Scientist: The target is the Inhibitor I9 domain-containing protein from Micrococcaceae: MRGPKNDPSLRHPGPPAVGRGTIDGLILQVKKGSDRDEVDKKVARALEKFDVAAKPGLTMFDGSFVYSLEPGFKETRLDEVSEALEKLPEVTSVEPDSQARMQ

The starting antibody Fv, numbered sequentially along each chain, is: VH: EVQLVESGAEVKKPGSSVKVSCKASGDNFRNYYYSWVRQAPGQGLEWMGGIFLMFRRTNYAQKFQGRVTITADESTSTAYMELSSLRSEDTAVYYCARTPAEPPKPGGTNTYNYVWGQGTTVTVSS VL: QSALTQPASVSGSLGQSVTISCTGSSSDTETYHFVSWYQQHPGKAPNLMIYDTIRLSGVSNRFSGSKSGNTASLTISGLQAEDEADYYCSSFDNDRKRVFGGGTKLTVL

A model of the two together, with the target as the first chain:
């Protein structure tokens, strides 16, 4: 599936259950030395077939890249979108941004 | 400035658990990554795990997977680390550390948000 | 296995320069994110000095970080007695797990 992101403590404990909605943010873990601009272009390209545009956001302290999506996509497509992005050589994992407004 | 204040020293028996607290001053508690790092006497730094509240994500070092639980209470701006099944090898100073989501930028403003607690000494002995 | 290797100790005379290396595994396609450098004086918490090659505000310009290939380096010029401390490199692996190097004790002669 999507690598070590399957930590049970990360998936469901914590805040009240998130409703079924639209995912409009993603967090990508990338390989050391990845160029932000090159990854941004590849991400945008990979998301075209889903009719999703990615706007680059923060580079996090741990090196992860944050993206805002417009439009977002339905939560039920997360595995499909994640698989497409994880085929990029620079991308090692993909997670939805649970902070994003999803409703 | 921002400070992280950890709970006091603990003496524990093998097989028990310890829970160390880390209270953050200032606003925006949920916008930071809180790590737990320990240091045994005369040894180096060892990362145990961390929590990024903004994304509701915890991550643990593989060595501690199954023994460590990291949580946070936003209402009190306090992060917690609990280590179970204690052994004498767990005797160490346990630090909490806070970083913002964003890394430092060249020529950017000073970032006072890269802060460590004073450390909590945990001694595990019979 | 530790992915970041540092020398156990280095030394230098007052006013001179030293360089501390931090090398990732060269045998794998190892992908550690940005190496950071921490200084730790005895009895005190570590303090972040450099993220990648960026010096944090308040850190003397005698400290510089550089990288080449799979090695990051911390160079301290104009050594002063207060520079005597332990130095750790650190990075994140592909699973966002932080790794520290073994640490380097700097002695100022």
């Amino acid at each position: 599936m999507r690598g070590p992101k399957n930590d049970p403590s990360l998936r469901h404990p914590g805040p009240p259950a998130v409703g079924r909605g639209t995912i409009d943010g993603l967090i990508l873990q990338v390989k050391k030395g990845s160029d932000r601009d090159e990854v941004d272009k590849k991400v945008a390209r990979a998301l075209e077939k889903f009719d999703v545009a990615a706007k680059p956001g923060l580079t996090m302290f741990d090196g992860s890249f944050v993206y805002s999506l417009e439009p977002g996509f339905k939560e039920t497509r997360l595995d499909e979108v994640s698989e497409a992005l994880e085929k990029l050589p620079e991308v090692t994992s993909v997670e939805p941004d649970s902070q994003a407004r999803m409703q | 400035e921002v400070q992280l204040v950890e709970s006091g020293a603990e003496v524990k028996k093998p097989g028990s658990s310890v829970k160390v607290s880390c209270k953050a001053s200032g606003d925006n508690f949920r916008n930071y990554y809180y790590s737990w790092v320990r240091q045994a006497p005369g040894q180096g730094l060892e990362w145990m795990g961390g929590i990024f509240l903004m994304f509701r994500r915890t991550n643990y070092a593989q060595k501690f997977q199954g023994r460590v639980t990291i949580t946070a209470d936003e209402s009190t701006s306090t992060a917690y680390m609990e280590l179970s099944s204690l052994r004498s090898e767990d005797t160490a100073v346990y630090y909490c550390a806070r970083t913002p989501a964003e890394p430092p930028k060249p020529g950017g403003t000073n970032t006072y948000n890269y802060v460590w607690g004073q450390g909590t000494t945990v001694t595990v002995s019979s | 296995q530790s992915a970041l290797t540092q020398p156990a100790s280095v030394s230098g005379s007052l006013g001179q320069s030293v360089t501390i290396s931090c090398t990732g595994s060269s045998s794998d396609t190892e992908t550690y994110h940005f190496v950071s450098w921490y200084q730790q004086h005895p009895g005190k918490a570590p303090n972040l000095m450099i993220y990648d090659t960026i010096r944090l505000s308040g850190v003397s310009n005698r400290f510089s970080g550089s990288k080449s290939g799979n090695t990051a380096s911390l160079t301290i010029s104009g050594l002063q007695a207060e520079d005597e401390a332990d130095y750790y490199c650190s990075s994140f692996d592909n699973d966002r797990k932080r790794v520290f190097g073994g640490g380097t004790k700097l002695t100022v002669l």

Colleague: The structures and binding effects, however plausible, are computed rather than measured.

Scientist: Tell me what heavy-chain Y114M with light-chain Y51E/N94I does to predicted affinity.

Colleague: Lowers it. Both tyrosines originally rest against target F61, and light-chain Y51 also hydrogen-bonds to its backbone. Losing that may hurt, but the variant cannot be placed reliably.

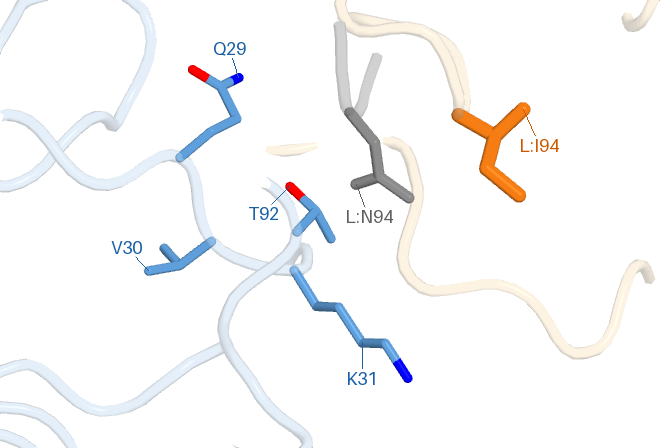
Light-chain N94I on the earlier pose near target Q29 and T92, with the old side chain gray, the new orange and target residues blue. Only one of the repeated predictions is pictured each time, with dashes for its possible hydrogen bonds; the discussion ignores those that don't recur across predictions.

Scientist: What's heavy-chain T99V/Y114F with light-chain F92K likely to do to binding?

Colleague: Likely diminish it. Light-chain F92 lies against target F61 and D62, and lysine may put charge beside a hydrophobic ring. Without a dependable pose, that remains a guess.

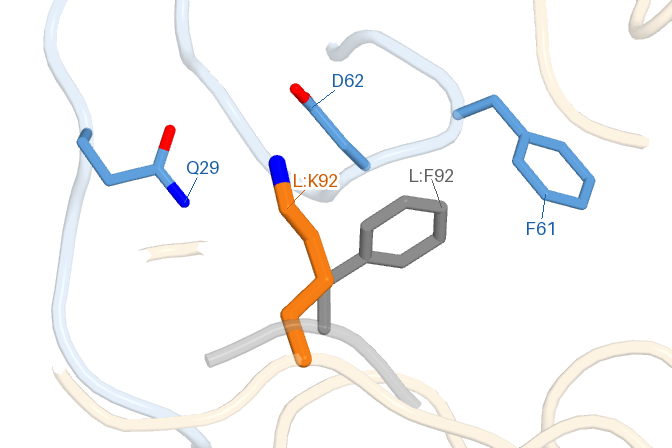
Light-chain F92K on the earlier pose near target F61 and D62.

Scientist: Is heavy-chain R56Y/R57N/Y114V predicted to bind more tightly than the start?

Colleague: Yes, far more tightly, and it becomes the working design. Heavy-chain N57 replaces a salt bridge to target E95 with a hydrogen bond and meets target I27. The shorter side chain may suit these strands, but the binder moves and no swap is isolated.

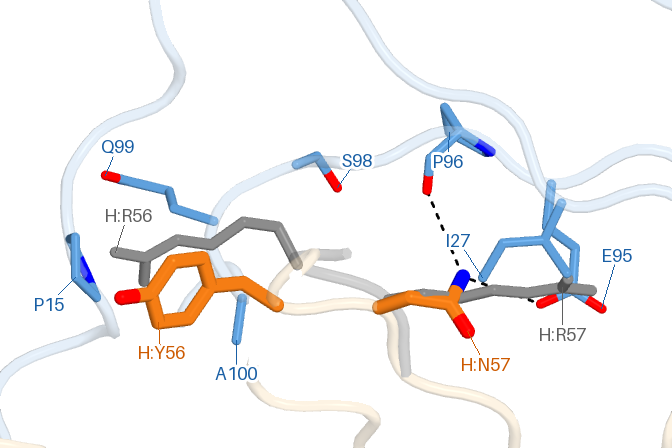
Heavy-chain R56Y/R57N near target I27, E95 and S98, with the old binder on the new pose.

Scientist: Tell me what heavy-chain Y33L/N59E with light-chain N94P does to computed affinity.

Colleague: Lowers it sharply, with no trustworthy pose. Light-chain N94 makes backbone hydrogen bonds with target T92 and S93, which proline could disrupt. The new glutamate might also repel target E95.

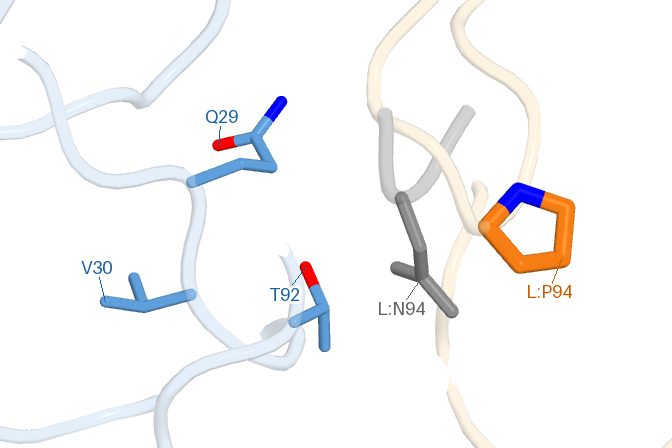
Light-chain N94P on the earlier pose near target Q29 and T92.

Scientist: What's heavy-chain V114Y with light-chain H33P/F34Y likely to do?

Colleague: Likely enhance binding, and all three carry forward. Light-chain Y34 keeps target D62 and G63 and also reaches target K32, which light-chain P33 touches too. Tyrosine may suit that polar patch, though the pose changes. The restored heavy-chain Y114 only grazes target F61 here.

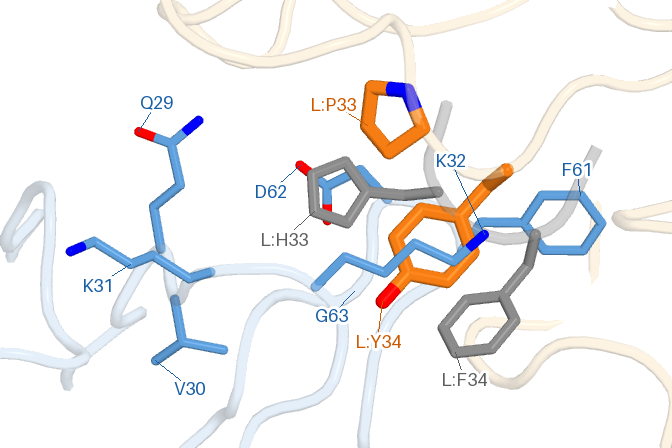
Light-chain H33P/F34Y near target K32, D62 and G63.

Scientist: Is heavy-chain P103A expected to bind more tightly than the working design?

Colleague: Yes, and it is kept. Proline leans on target F61, whereas alanine makes a backbone-to-backbone hydrogen bond with target T59. Alanine has the amide hydrogen and flexibility that proline lacks, which plausibly helps it pair with that strand.

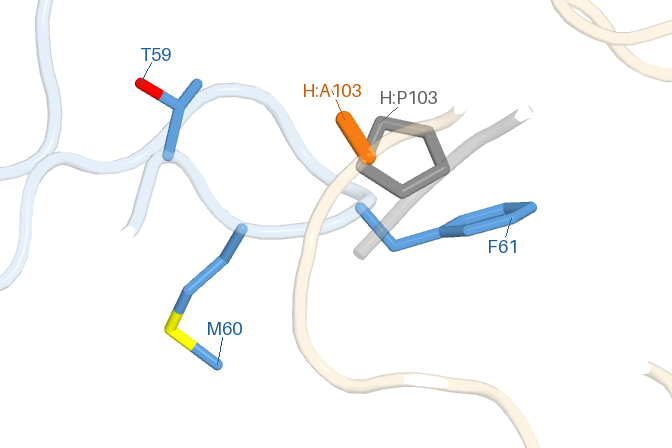
Heavy-chain P103A beside target T59, M60 and F61.

Scientist: Tell me what heavy-chain Y114L does to modelled affinity.

Colleague: Leaves it about unchanged, so tyrosine stays. In the working design it now sits against target F61, while leucine makes no lasting contact. That contact appears dispensable.

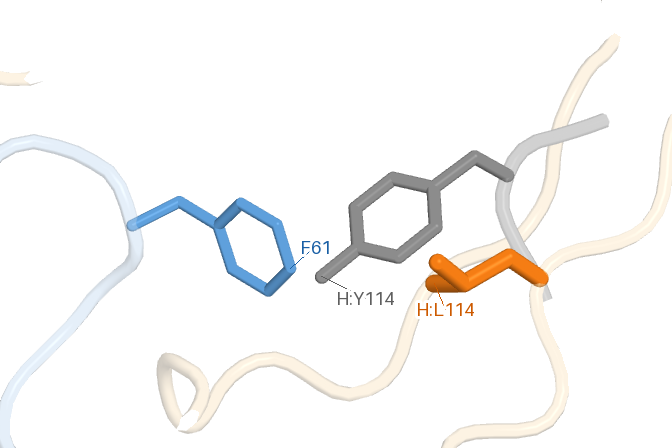
Heavy-chain Y114L near target F61.

Scientist: What's heavy-chain F55T with light-chain Y34L/R98F likely to do to binding?

Colleague: Likely diminish it greatly. Heavy-chain F55 covers target G25, I27, V66 and D97, a surface threonine is probably too small to span. The light-chain swaps also give up packing against target K32 and F61, so the cause may be shared.

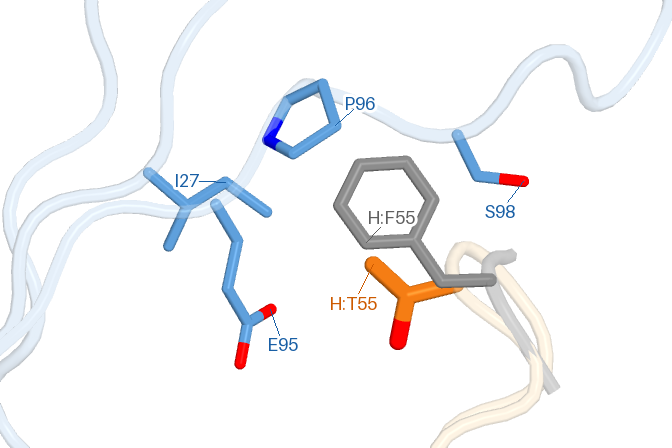
Heavy-chain F55T near target I27 and S98, with the old binder on the new pose.

Scientist: Does heavy-chain P104I tighten predicted binding?

Colleague: No, it weakens it. Both residues touch target F61, but heavy-chain T99 loses its contact there. Proline's rigidity may help shape the loop.

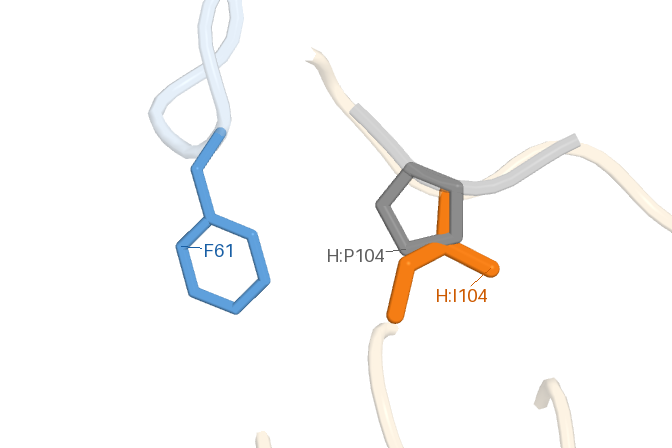
Heavy-chain P104I beside target F61.

Scientist: Tell me what heavy-chain Y56I/Y114R with light-chain P33G does to predicted affinity.

Colleague: Lowers it. Heavy-chain position 56 trades a backbone hydrogen bond with target S98 for contact with target L10. The binder resettles and heavy-chain F52 leaves target I27 and V66, which may matter more.

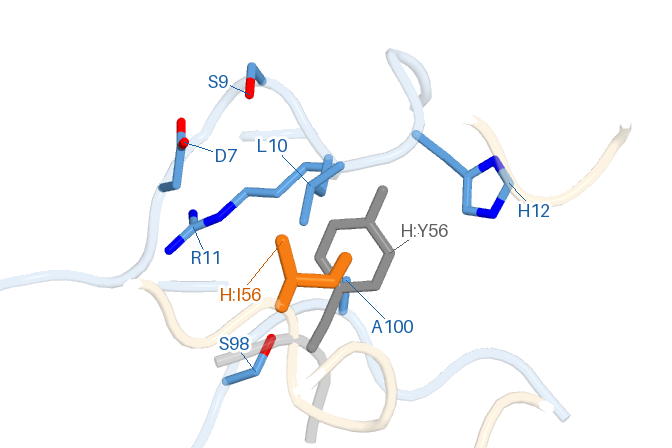
Heavy-chain Y56I near target L10 and S98.

Scientist: What's heavy-chain N57R with light-chain N94E/R96G likely to do?

Colleague: Likely weaken binding considerably. Heavy-chain R57 forms salt bridges with target D62 and E95 but drops asparagine's hydrogen bonds to the target backbone at P96 and S98. Glycine removes light-chain R96's bridges to the same acids, so relocating the charge apparently doesn't compensate.

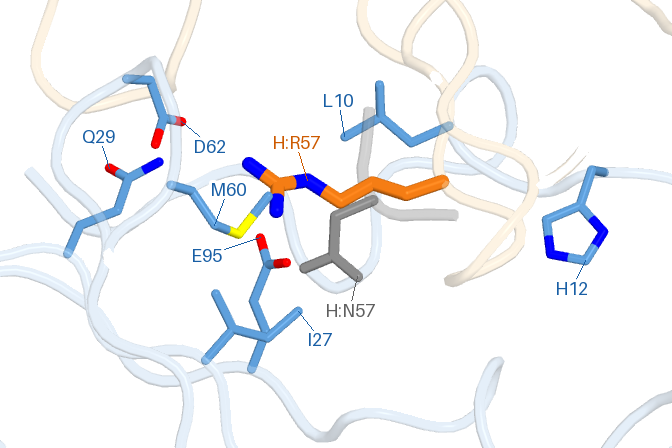
Heavy-chain N57R near target D62 and E95.

Scientist: Is heavy-chain A103T/P104E with light-chain F92I modelled to bind more tightly?

Colleague: No, far more weakly, and its placement is uncertain. Heavy-chain P104 and light-chain F92 both flank target F61. Adding an acid and removing an aromatic ring could spoil that enclosure.

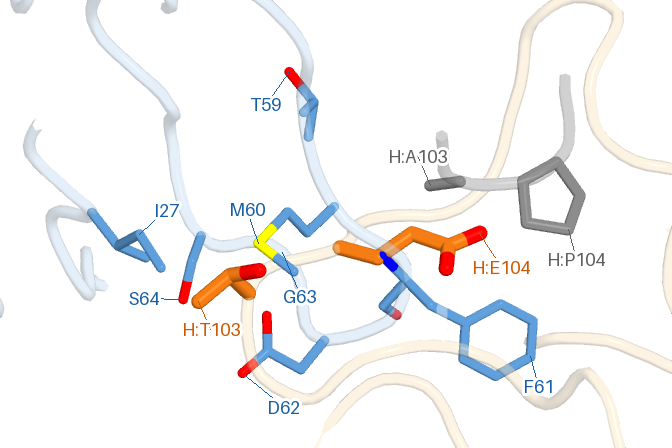
Heavy-chain A103T/P104E on the earlier pose near target T59 and F61.

Scientist: Tell me what heavy-chain Y114F with light-chain S36D/Y51R does to computed affinity.

Colleague: Lowers it greatly. All three positions keep their contacts with target F61, so those don't explain it. Charges near that ring may drive the accompanying shift, which takes heavy-chain F52 off target I27 and V66.

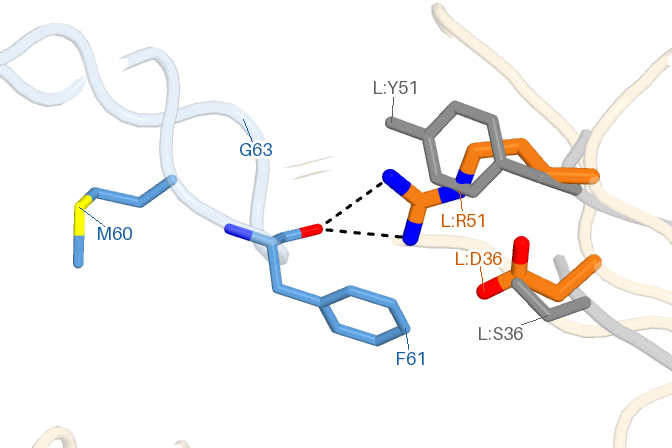
Light-chain S36D/Y51R near target M60, F61 and G63.

Scientist: What's heavy-chain F52K/Y56N with light-chain Y51K likely to do to binding?

Colleague: Likely reduce it severely. No reliable pose emerges, but lysines seem poor substitutes for rings that cover the hydrophobic target residues I27, M60, V66 and F61.

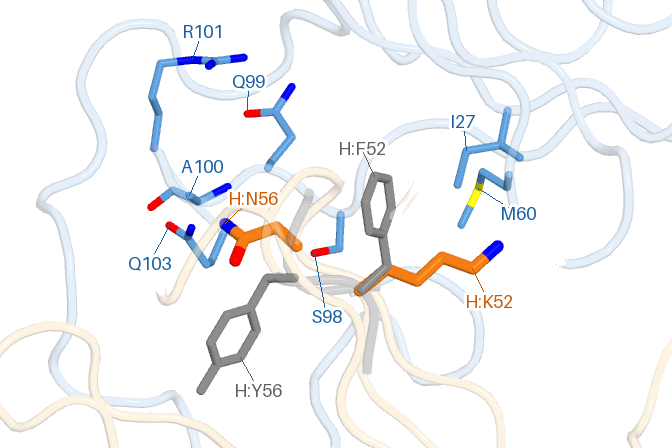
Heavy-chain F52K/Y56N on the earlier pose near target I27, M60 and S98.

Scientist: Is heavy-chain F55Y predicted to bind more tightly than the working design?

Colleague: No, much more weakly. Tyrosine keeps target V66 and D97 but loses target G25, I27 and the hydrogen bonds with S98 as the binder shifts. The site probably cannot accommodate the added hydroxyl.

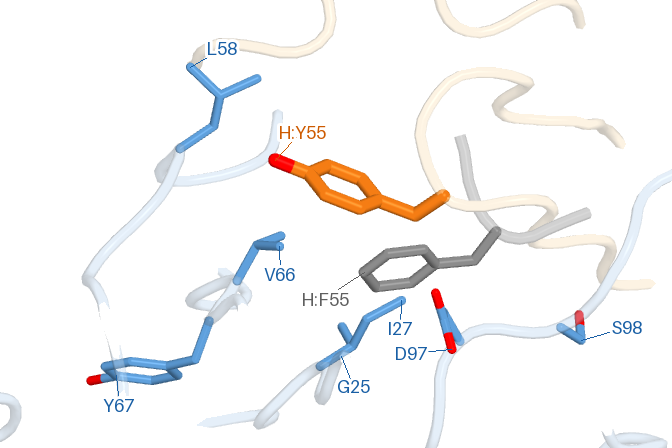
Heavy-chain F55Y near target G25, I27, V66 and D97.

Scientist: Tell me what light-chain R98Y does to expected affinity.

Colleague: Lowers it steeply. Arginine lies against target F61, while tyrosine only brushes it, and heavy-chain F52 slips off target I27 and V66. The flexible side chain may fit where a rigid ring cannot.

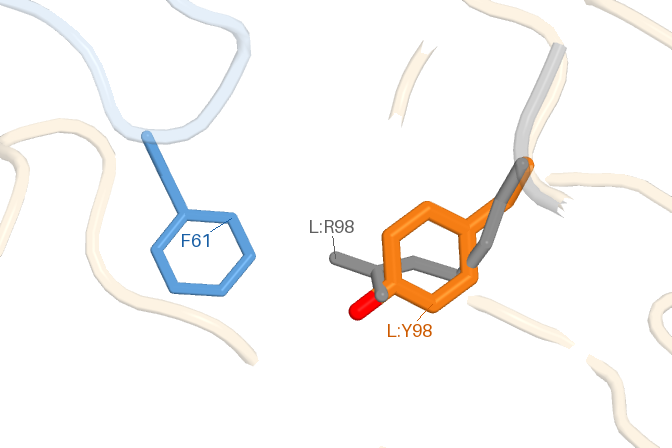
Light-chain R98Y near target F61, with the old binder on the new pose.

Scientist: What's heavy-chain Y56G likely to do to binding?

Colleague: Likely very little, so tyrosine stays. Its backbone hydrogen bond with target S98 fades to a glancing contact, suggesting that neither that bond nor the ring is essential.

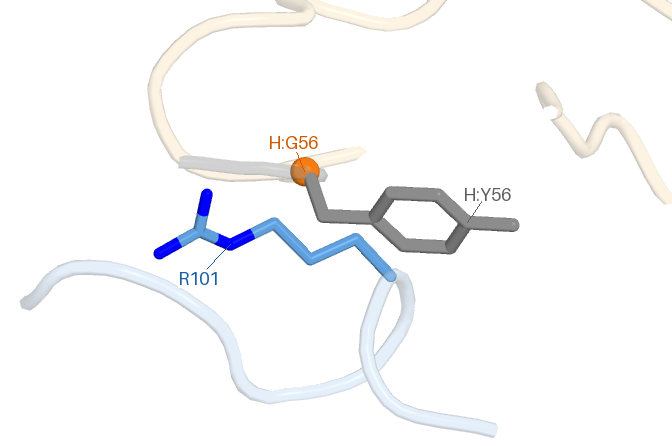
Heavy-chain Y56G near target R101, with the old binder on the new pose.

Scientist: Does heavy-chain T58I tighten modelled binding?

Colleague: No, it weakens it. Neither residue consistently touches the target, so the effect looks indirect. The pose moves, and heavy-chain N57 loses its hydrogen bonds to target P96 and S98.

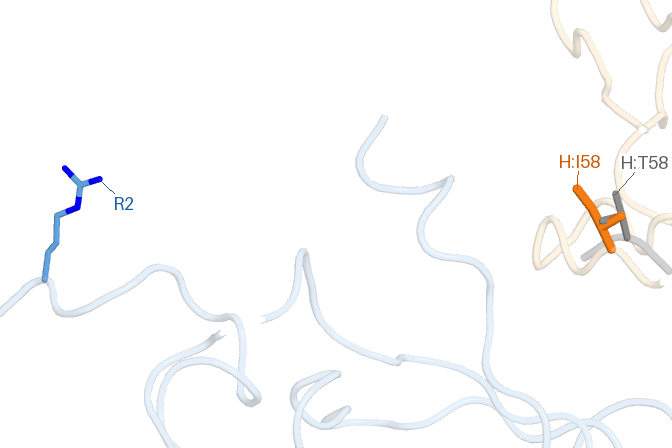
Heavy-chain T58I with target R2.

Scientist: Which design comes out best overall?

Colleague: The one with heavy-chain R56Y/R57N/P103A and light-chain H33P/F34Y, predicted to bind far better than the start, with a confidently modelled interface: VH: EVQLVESGAEVKKPGSSVKVSCKASGDNFRNYYYSWVRQAPGQGLEWMGGIFLMFYNTNYAQKFQGRVTITADESTSTAYMELSSLRSEDTAVYYCARTPAEAPKPGGTNTYNYVWGQGTTVTVSS VL: QSALTQPASVSGSLGQSVTISCTGSSSDTETYPYVSWYQQHPGKAPNLMIYDTIRLSGVSNRFSGSKSGNTASLTISGLQAEDEADYYCSSFDNDRKRVFGGGTKLTVL

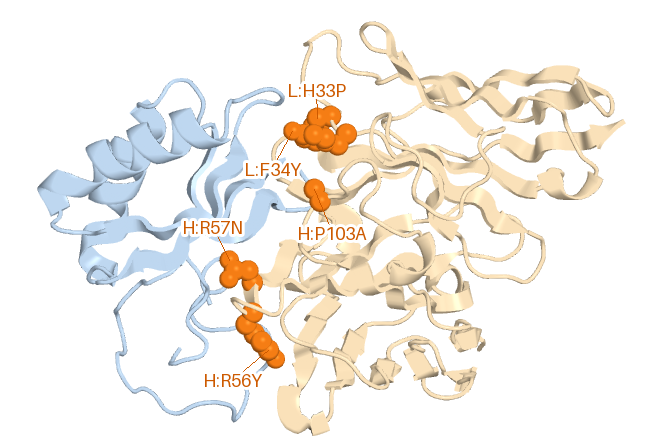
The final complex, with the target pale blue, the binder pale orange and side chains that differ from the start as orange spheres.

Scientist: What does this target want from a binder?

Colleague: The predictions favor phenylalanines at heavy-chain 52 and 55 over the target's I27, M60 and V66 patch, and an enclosure for target F61 that includes heavy-chain P104 and light-chain Y51, F92 and R98. They also favor backbone pairing from heavy-chain A101 and A103 to target F61 and T59.

Polar contacts come from heavy-chain N57 at target E95, P96 and S98, light-chain R96 at target D62 and E95, and light-chain Y34 beside target K32, though no single swap isolates these three.

Heavy-chain 56 and 114 tolerate some change. The predictions disfavor tyrosine at heavy-chain 55 or light-chain 98, proline at heavy-chain 103 and isoleucine at heavy-chain 58 or 104. Less certainly, they disfavor new charges around target F61.